Nanobody design against a RimI-like enzyme

The target is the ribosomal protein S18 acetylase RimI-like enzyme from Streptosporangiales: MTVRPATRADIPELVRLREVLADRMAEDAGAPADDDWQEPYAKSLHERLGDPDVAVLVIDGDDGLAACGIGFIFQRFPGPGRWDGRFGYILGMATDPRHRRQGHGRAIMDALMSWYRDNDITRVDLHATSDGEPLYRSMGFTQPYPALTWLA

The starting nanobody, numbered sequentially like the target, is: QVQLQESGGGLVQPGGSLRLSCAASGFTFSSYAMSWVRQAPGEGREWVSYISSGSAILYYADSVKGRFTIARDNVKNTLYLLMDSLKSDDTAVYYCARPKKKPSLYIENEELDVWGQGTQVTVSS

Computed backbone of the complex, before any changes:
Amino acid sequence: MTVRPATRADIPELVRLREVLADRMAEDAGAPADDDWQEPYAKSLHERLGDPDVAVLVIDGDDGLAACGIGFIFQRFPGPGRWDGRFGYILGMATDPRHRRQGHGRAIMDALMSWYRDNDITRVDLHATSDGEPLYRSMGFTQPYPALTWLA
Amino acid sequence: QVQLQESGGGLVQPGGSLRLSCAASGFTFSSYAMSWVRQAPGEGREWVSYISSGSAILYYADSVKGRFTIARDNVKNTLYLLMDSLKSDDTAVYYCARPKKKPSLYIENEELDVWGQGTQVTVSS
Repeated sequence: MTVRPATRADIPELVRLREVLADRMAEDAGAPADDDWQEPYAKSLHERLGDPDVAVLVIDGDDGLAACGIGFIFQRFPGPGRWDGRFGYILGMATDPRHRRQGHGRAIMDALMSWYRDNDITRVDLHATSDGEPLYRSMGFTQPYPALTWLA
Repeated sequence: QVQLQESGGGLVQPGGSLRLSCAASGFTFSSYAMSWVRQAPGEGREWVSYISSGSAILYYADSVKGRFTIARDNVKNTLYLLMDSLKSDDTAVYYCARPKKKPSLYIENEELDVWGQGTQVTVSS
């Protein structure tokens, strides 16, 4: 299996994989199913593909994309161990249900971490789903502090 | 001196195979992504393939996908392009090129800062 950069032609499939990830939110009350998030998401992908601080990586499947993941590089104030203030953040990790358990998540993560190394990034954060957490922990991700979220 | 030197080009019949090599010197090869770019006579440059420093991210132009394979040996500081099922449309000068250390992954925006001299591939009709 080959990890490659996404192109703008991949955007419809990237939106579909985002929907697969979002379906896990069916448990919540008042789900925002009709807010047309897909169009702003596609527009943002179109604008950010080619951004040197964004990696959108995909794996081809038999009938569309098998998997995807997104890496960001953000600028914060410099600090101990991060003198340029640059941090990585990973989101949008999704695998088509028809391609699960074939190592796609690991391959995307290996590629993202290689991209971060190429950019001299030494700290990478993410928020794990329950399904993804064992993979990320096996790669050395930890939670030294509780993660807290405020929702308006 | 940063240098890239291609070899392995030549004359081949349609359906044939060639293996291009690119010897790198004067820089830490294993820290850089690498590309193959080709240029046919009277045409612009076409980005053929890309490989990240650790080989975890690969790209192929649609025109060569399934027929060409990019590979690298970070111990020997060598980049390869394995070309199978060659067609007359593959006739071009093939260049090995080094992107900037922090290149964009979107190939249309990538800047290449070191180029080899090129090796000619000719697929005879």

All structures and binding changes here come from a model's predictions, not from measurements.

Round 1 makes the replacement Ala56→Lys in the binder's CDR2, and predicted affinity for the target rises. Alanine rests against target Ala111, while lysine keeps that contact and also reaches Ser114 on the same helix. The longer side chain probably helps by covering more of the helix surface. This variant becomes the parent, the best design so far and the base for further replacements.

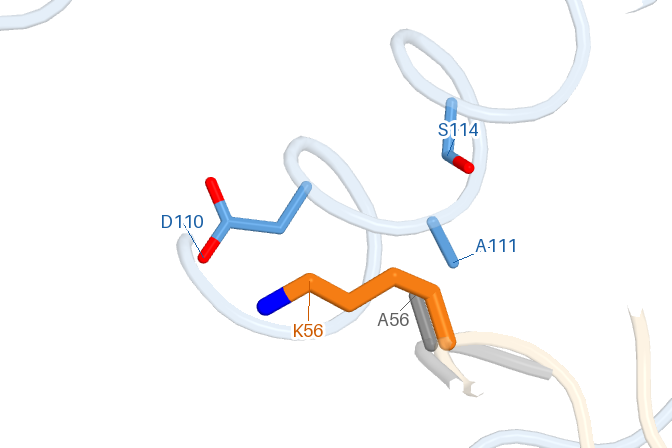
Ala56→Lys, with the old side chain in gray, the new one in orange, and target Asp110, Ala111 and Ser114 in blue. These views use one predicted model apiece and draw its polar contacts as dashes; some don't hold up in repeat predictions, and the text doesn't count them.

In round 2, Ser53→His + Leu58→Tyr seems to hurt predicted binding badly. In the parent's CDR2, Ser53 hydrogen-bonds to target Asp118, and Leu58 lies against target Thr2 while pairing its backbone with that of Val3. The variant cannot be placed reliably on the target. Either ring may be too bulky for its site, but their effects cannot be separated, and neither is kept.

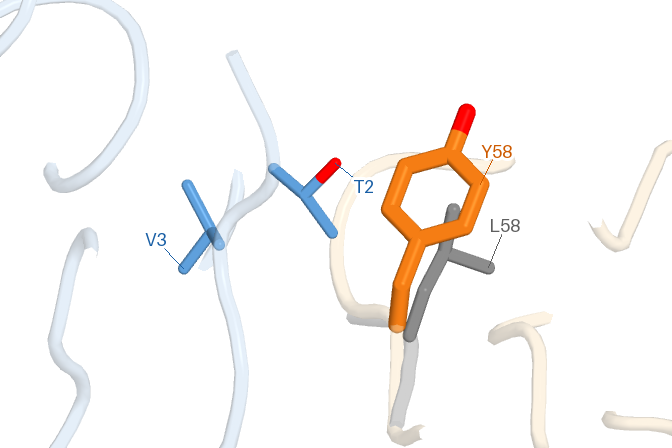
Leu58→Tyr beside target Thr2 and Val3.

With Ser53→Glu in round 3, the modelled complex seems more loosely bound. Glutamate still touches target Asp118, but it exchanges serine's hydrogen bond for a close approach between negative charges, which likely repel. Elsewhere, binder Ile57 loses contact with target Ala111, and binder Lys102 with target Asn119. The parent keeps its serine.

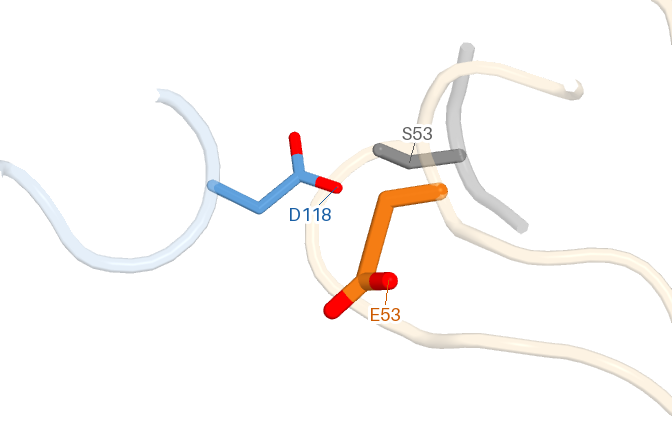
Ser53→Glu next to target Asp118.

Round 4 tries Ser53→Arg + Ser104→Tyr, and computed affinity falls. Arginine forms a salt bridge with target Asp118. In CDR3, Ser104 touches target Gly50 and Pro52, whereas tyrosine touches only Pro52, and binder Lys102 again leaves target Asn119. A complementary charge at position 53 is thus not enough to carry this pair, though either replacement could be behind the loss. Both are dropped.

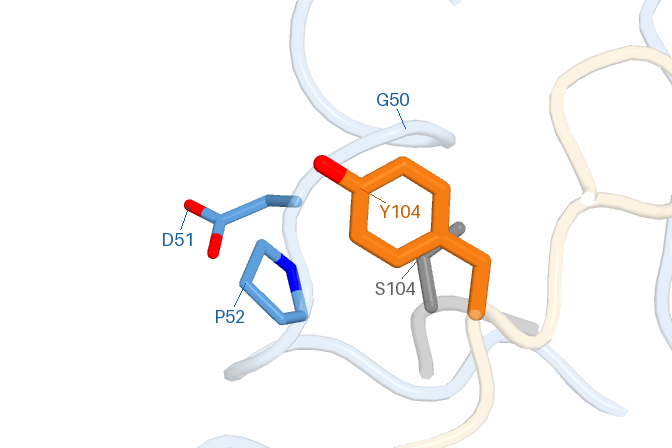
Ser104→Tyr with target Gly50, Asp51 and Pro52.

Pro103→Asn, the CDR3 replacement in round 5, is predicted to help binding. Proline has no lasting contact with the target, but asparagine settles against target Asp118 and hydrogen-bonds to its backbone. Binder Glu108 also gains a salt bridge with target Arg8, while binder Lys102 parts from target Asn119. The gain plausibly comes from an amide that can donate a hydrogen bond, as proline cannot, and perhaps from a freer loop. Asn103 joins the parent.

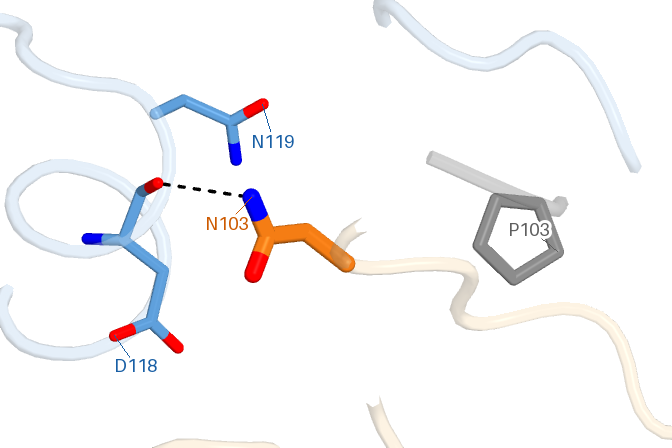
Pro103→Asn near target Asp118 and Asn119, with the old binder laid onto the new pose.

With Tyr59→Leu in round 6, the predicted complex seems far more loosely bound. The CDR2 tyrosine lies against target Arg4, and the leucine variant has no dependable bound arrangement. An aromatic ring offers arginine a broad, flat face that branched leucine lacks, which may be why a modest-looking contact matters so much. Tyr59 stays.

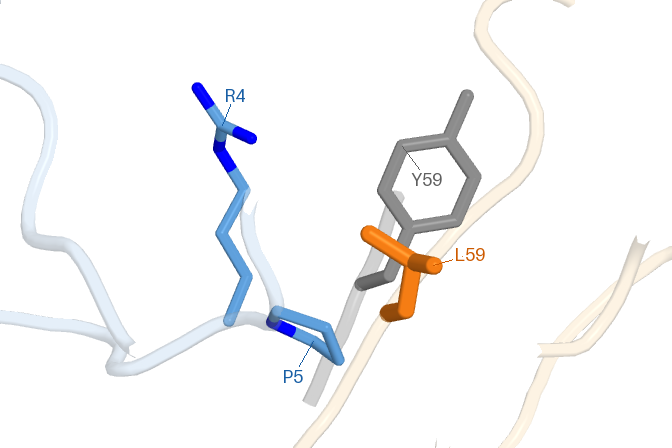
Tyr59→Leu alongside target Arg4 and Pro5.

Round 7 combines Leu58→Thr + Glu108→Asp, and expected affinity drops sharply. Threonine preserves the backbone hydrogen bond with target Val3 but loses leucine's packing against Thr2. In CDR3, Glu108 touches target Thr7 and holds Arg8 through a salt bridge and a hydrogen bond to its backbone, while the shorter aspartate makes no consistent contact. Both positions give something up, so this round alone cannot assign the cost. The parent is unchanged.

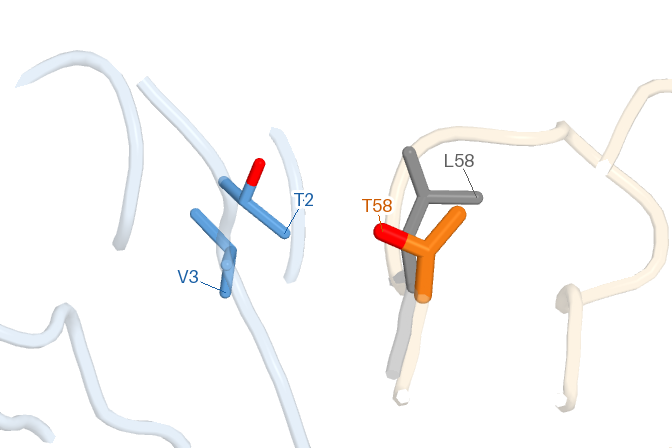
Leu58→Thr with target Thr2 and Val3.

In round 8, Asn103→Ser seems to hurt modelled binding. Serine hydrogen-bonds to target Asn119, in place of asparagine's packing and backbone bond at Asp118. The salt bridge from binder Glu108 to target Arg8 also disappears. Polarity alone appears insufficient here, and asparagine's extra reach may suit this end of the target helix better. Asn103 is retained.

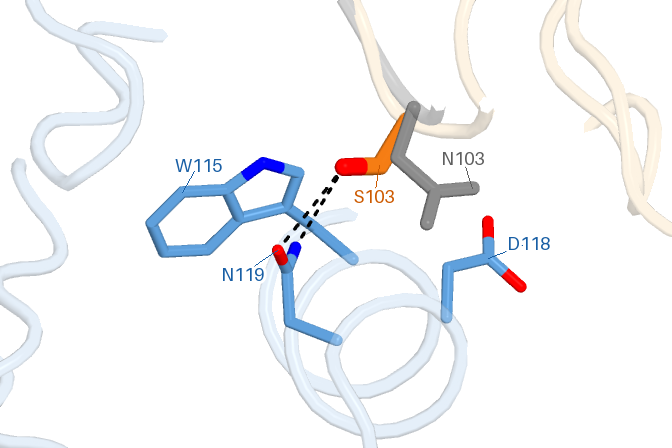
Asn103→Ser near target Trp115, Asp118 and Asn119.

With Tyr59→Gln + Tyr106→Thr in round 9, the complex is predicted to be less tightly bound. The contact at position 59 shifts from target Arg4 to Pro5. In CDR3, Tyr106 hydrogen-bonds to target Arg8 and covers Leu49 and Gly50, whereas threonine only grazes Gly50. Binder Lys56 picks up target Asp110, but binder Glu108 loses its salt bridge. Removing either ring could explain the decline, and both tyrosines stay.

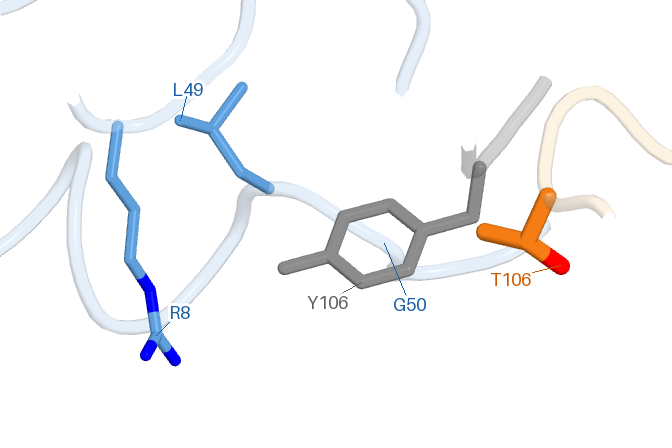
Tyr106→Thr with target Arg8, Leu49 and Gly50.

Round 10 makes Tyr50→Val in CDR2, and predicted affinity falls steeply. Tyrosine sits against target Pro5, a favorable kind of pairing between an aromatic face and a proline ring. With valine, the binder's placement becomes uncertain. Valine is probably too short to reach the proline, and it may also support neighboring binder residues less well. The replacement is dropped.

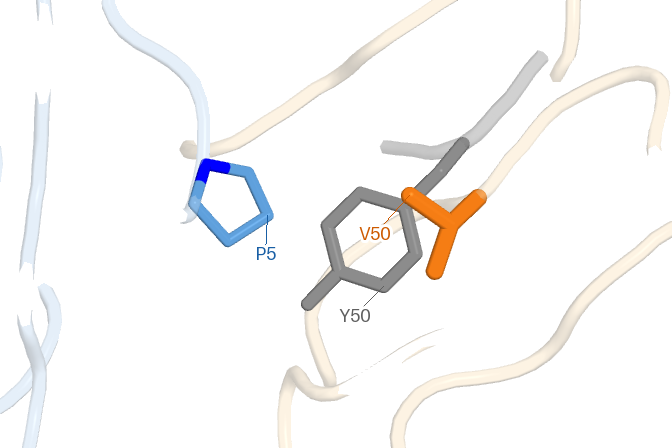
Tyr50→Val beside target Pro5.

Round 11 tests Glu108→Asp alone, which seems binding-neutral in the prediction. Aspartate again gives up glutamate's contacts with target Thr7 and Arg8, salt bridge included, so these appear to contribute little, perhaps because water competes well for the charges. This points to Leu58→Thr as the likely source of the large loss in round 7. The parent keeps Glu108.

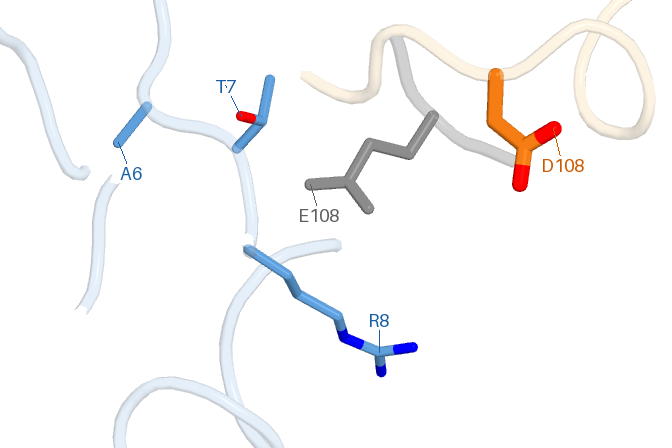
Glu108→Asp near target Ala6, Thr7 and Arg8.

With Leu105→Trp in round 12, the modelled complex seems much more loosely bound. This CDR3 leucine occupies a hydrophobic patch at target Ala55 and Trp115. Tryptophan keeps those contacts, adds target Pro5 and Val54, and hydrogen-bonds to the Val54 backbone. The contacts do not explain the loss, although the large ring might strain the fit of the loop. Leu105 stays.

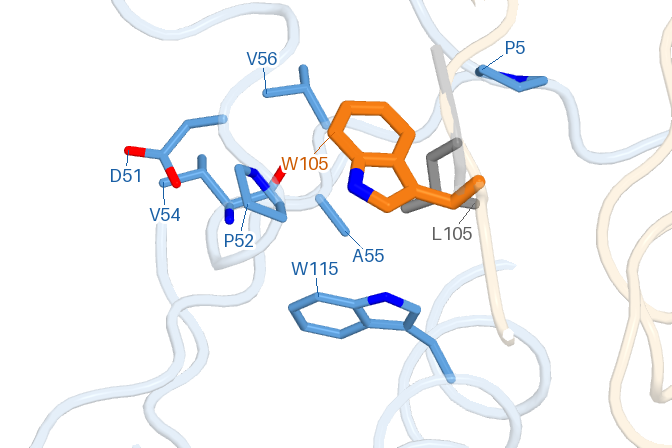
Leu105→Trp among target residues including Pro5, Val54, Ala55 and Trp115.

Round 13 pairs Lys101→Arg + Ile107→Leu in CDR3, and computed affinity rises. Lys101 has no stable partner on the target, whereas arginine hydrogen-bonds to the backbone of target Gly50 and leans on Pro52. Leucine keeps isoleucine's contact with target Thr7 and extends to Pro5. Binder Glu108 loses its salt bridge, consistent with that bridge being dispensable. Either replacement or both may supply the gain, and both enter the parent.

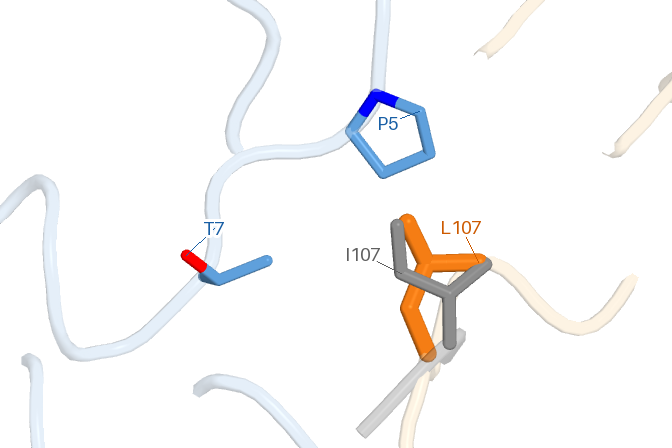
Ile107→Leu with target Pro5 and Thr7.

In round 14, Arg101→Leu is predicted to hurt binding. Leucine still meets target Pro52, but its hydrocarbon side chain cannot hydrogen-bond to Gly50. Binder Asn103 also loses touch with target Asn119, and binder Tyr106 loses its hydrogen bond to target Arg8. Arginine's polar tip may therefore help seat the wider CDR3 loop. Arg101 is retained.

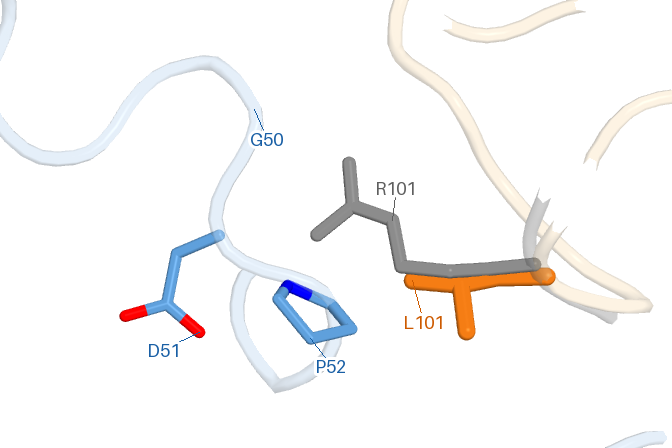
Arg101→Leu beside target Gly50, Asp51 and Pro52.

With Leu105→Ile in round 15, the computed complex seems more loosely bound. In the current parent, leucine touches target Pro5, Ala55 and Trp115. Isoleucine misses Trp115, and the hydrogen bond from binder Tyr106 to target Arg8 is lost too. As the side chains are the same size and differ in branching, this result and round 12 suggest a site sensitive to shape. Leucine stays.

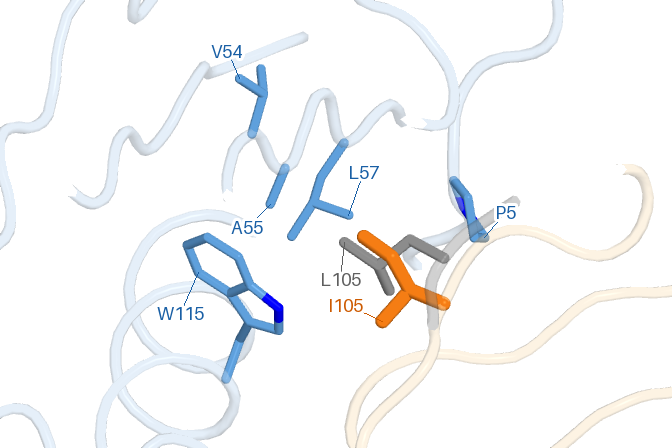
Leu105→Ile among target Pro5, Val54, Ala55, Leu57 and Trp115.

Round 16 tries Tyr59→Arg + Asn103→Met, and predicted affinity falls a long way. In the parent, Tyr59 meets target Arg4 and Asn103 engages target Asp118 and Asn119, but the variant's position is too uncertain to assign contacts. Arginine would bring a like charge toward Arg4, and methionine lacks asparagine's hydrogen-bonding amide, so either could contribute. Neither is carried forward.

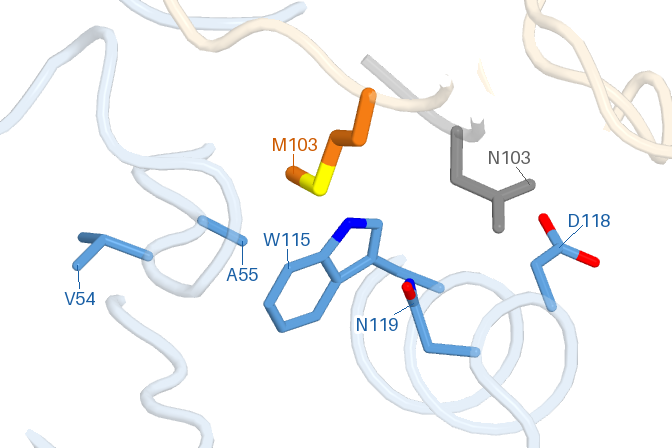
Asn103→Met near target Trp115, Asp118 and Asn119, with the variant laid onto the parent's pose.

The best design overall is the parent from round 13, carrying Ala56→Lys + Lys101→Arg + Pro103→Asn + Ile107→Leu. It is predicted to bind far better than the starting nanobody, and its interface is modelled with confidence.

Its sequence is: QVQLQESGGGLVQPGGSLRLSCAASGFTFSSYAMSWVRQAPGEGREWVSYISSGSKILYYADSVKGRFTIARDNVKNTLYLLMDSLKSDDTAVYYCARPKRKNSLYLENEELDVWGQGTQVTVSS

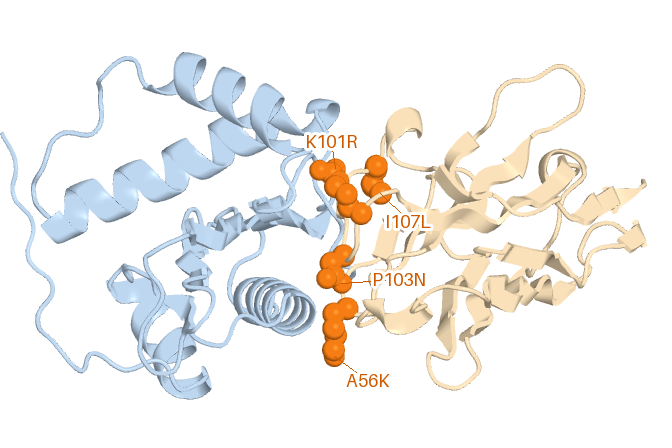
The whole final complex, with the target in pale blue, the binder in pale orange, and side chains that differ from the start as orange spheres.

The predictions favor a binder whose CDR2 lays aromatic and aliphatic side chains along the target's N-terminal stretch. That means Tyr50 on target Pro5, Tyr59 on target Arg4, and Leu58 on target Thr2 with its backbone paired to Val3. Against the target helix, they favor a small, neutral hydrogen-bonding serine at binder position 53, facing Asp118, and a long side chain such as lysine at 56, reaching Ser114. Binder Ile57 against target Arg4, Pro5 and Leu57, and the salt bridge from framework Lys65 to target Asp60, also belong to the interface, though no round varies them.

In CDR3, the predictions favor polar side chains that reach the target's backbone, with Arg101 bonding to Gly50 and Asn103 to Asp118. They prefer leucine at 105 for the patch formed by target Pro5, Ala55 and Trp115. Binder Tyr106, at target Arg8, Leu49 and Gly50, and binder Leu107, at target Pro5 and Thr7, complete the packing, though the evidence for each comes from paired replacements.

The changes to avoid, on these predictions, are a negative charge facing target Asp118, loss of the rings at binder positions 50 and 59, a bulkier or differently branched residue at 105, and probably a short polar one at 58. Extra contacts or salt bridges do not by themselves bring tighter predicted binding, which seems to depend more on fitted shape and well-placed hydrogen bonds.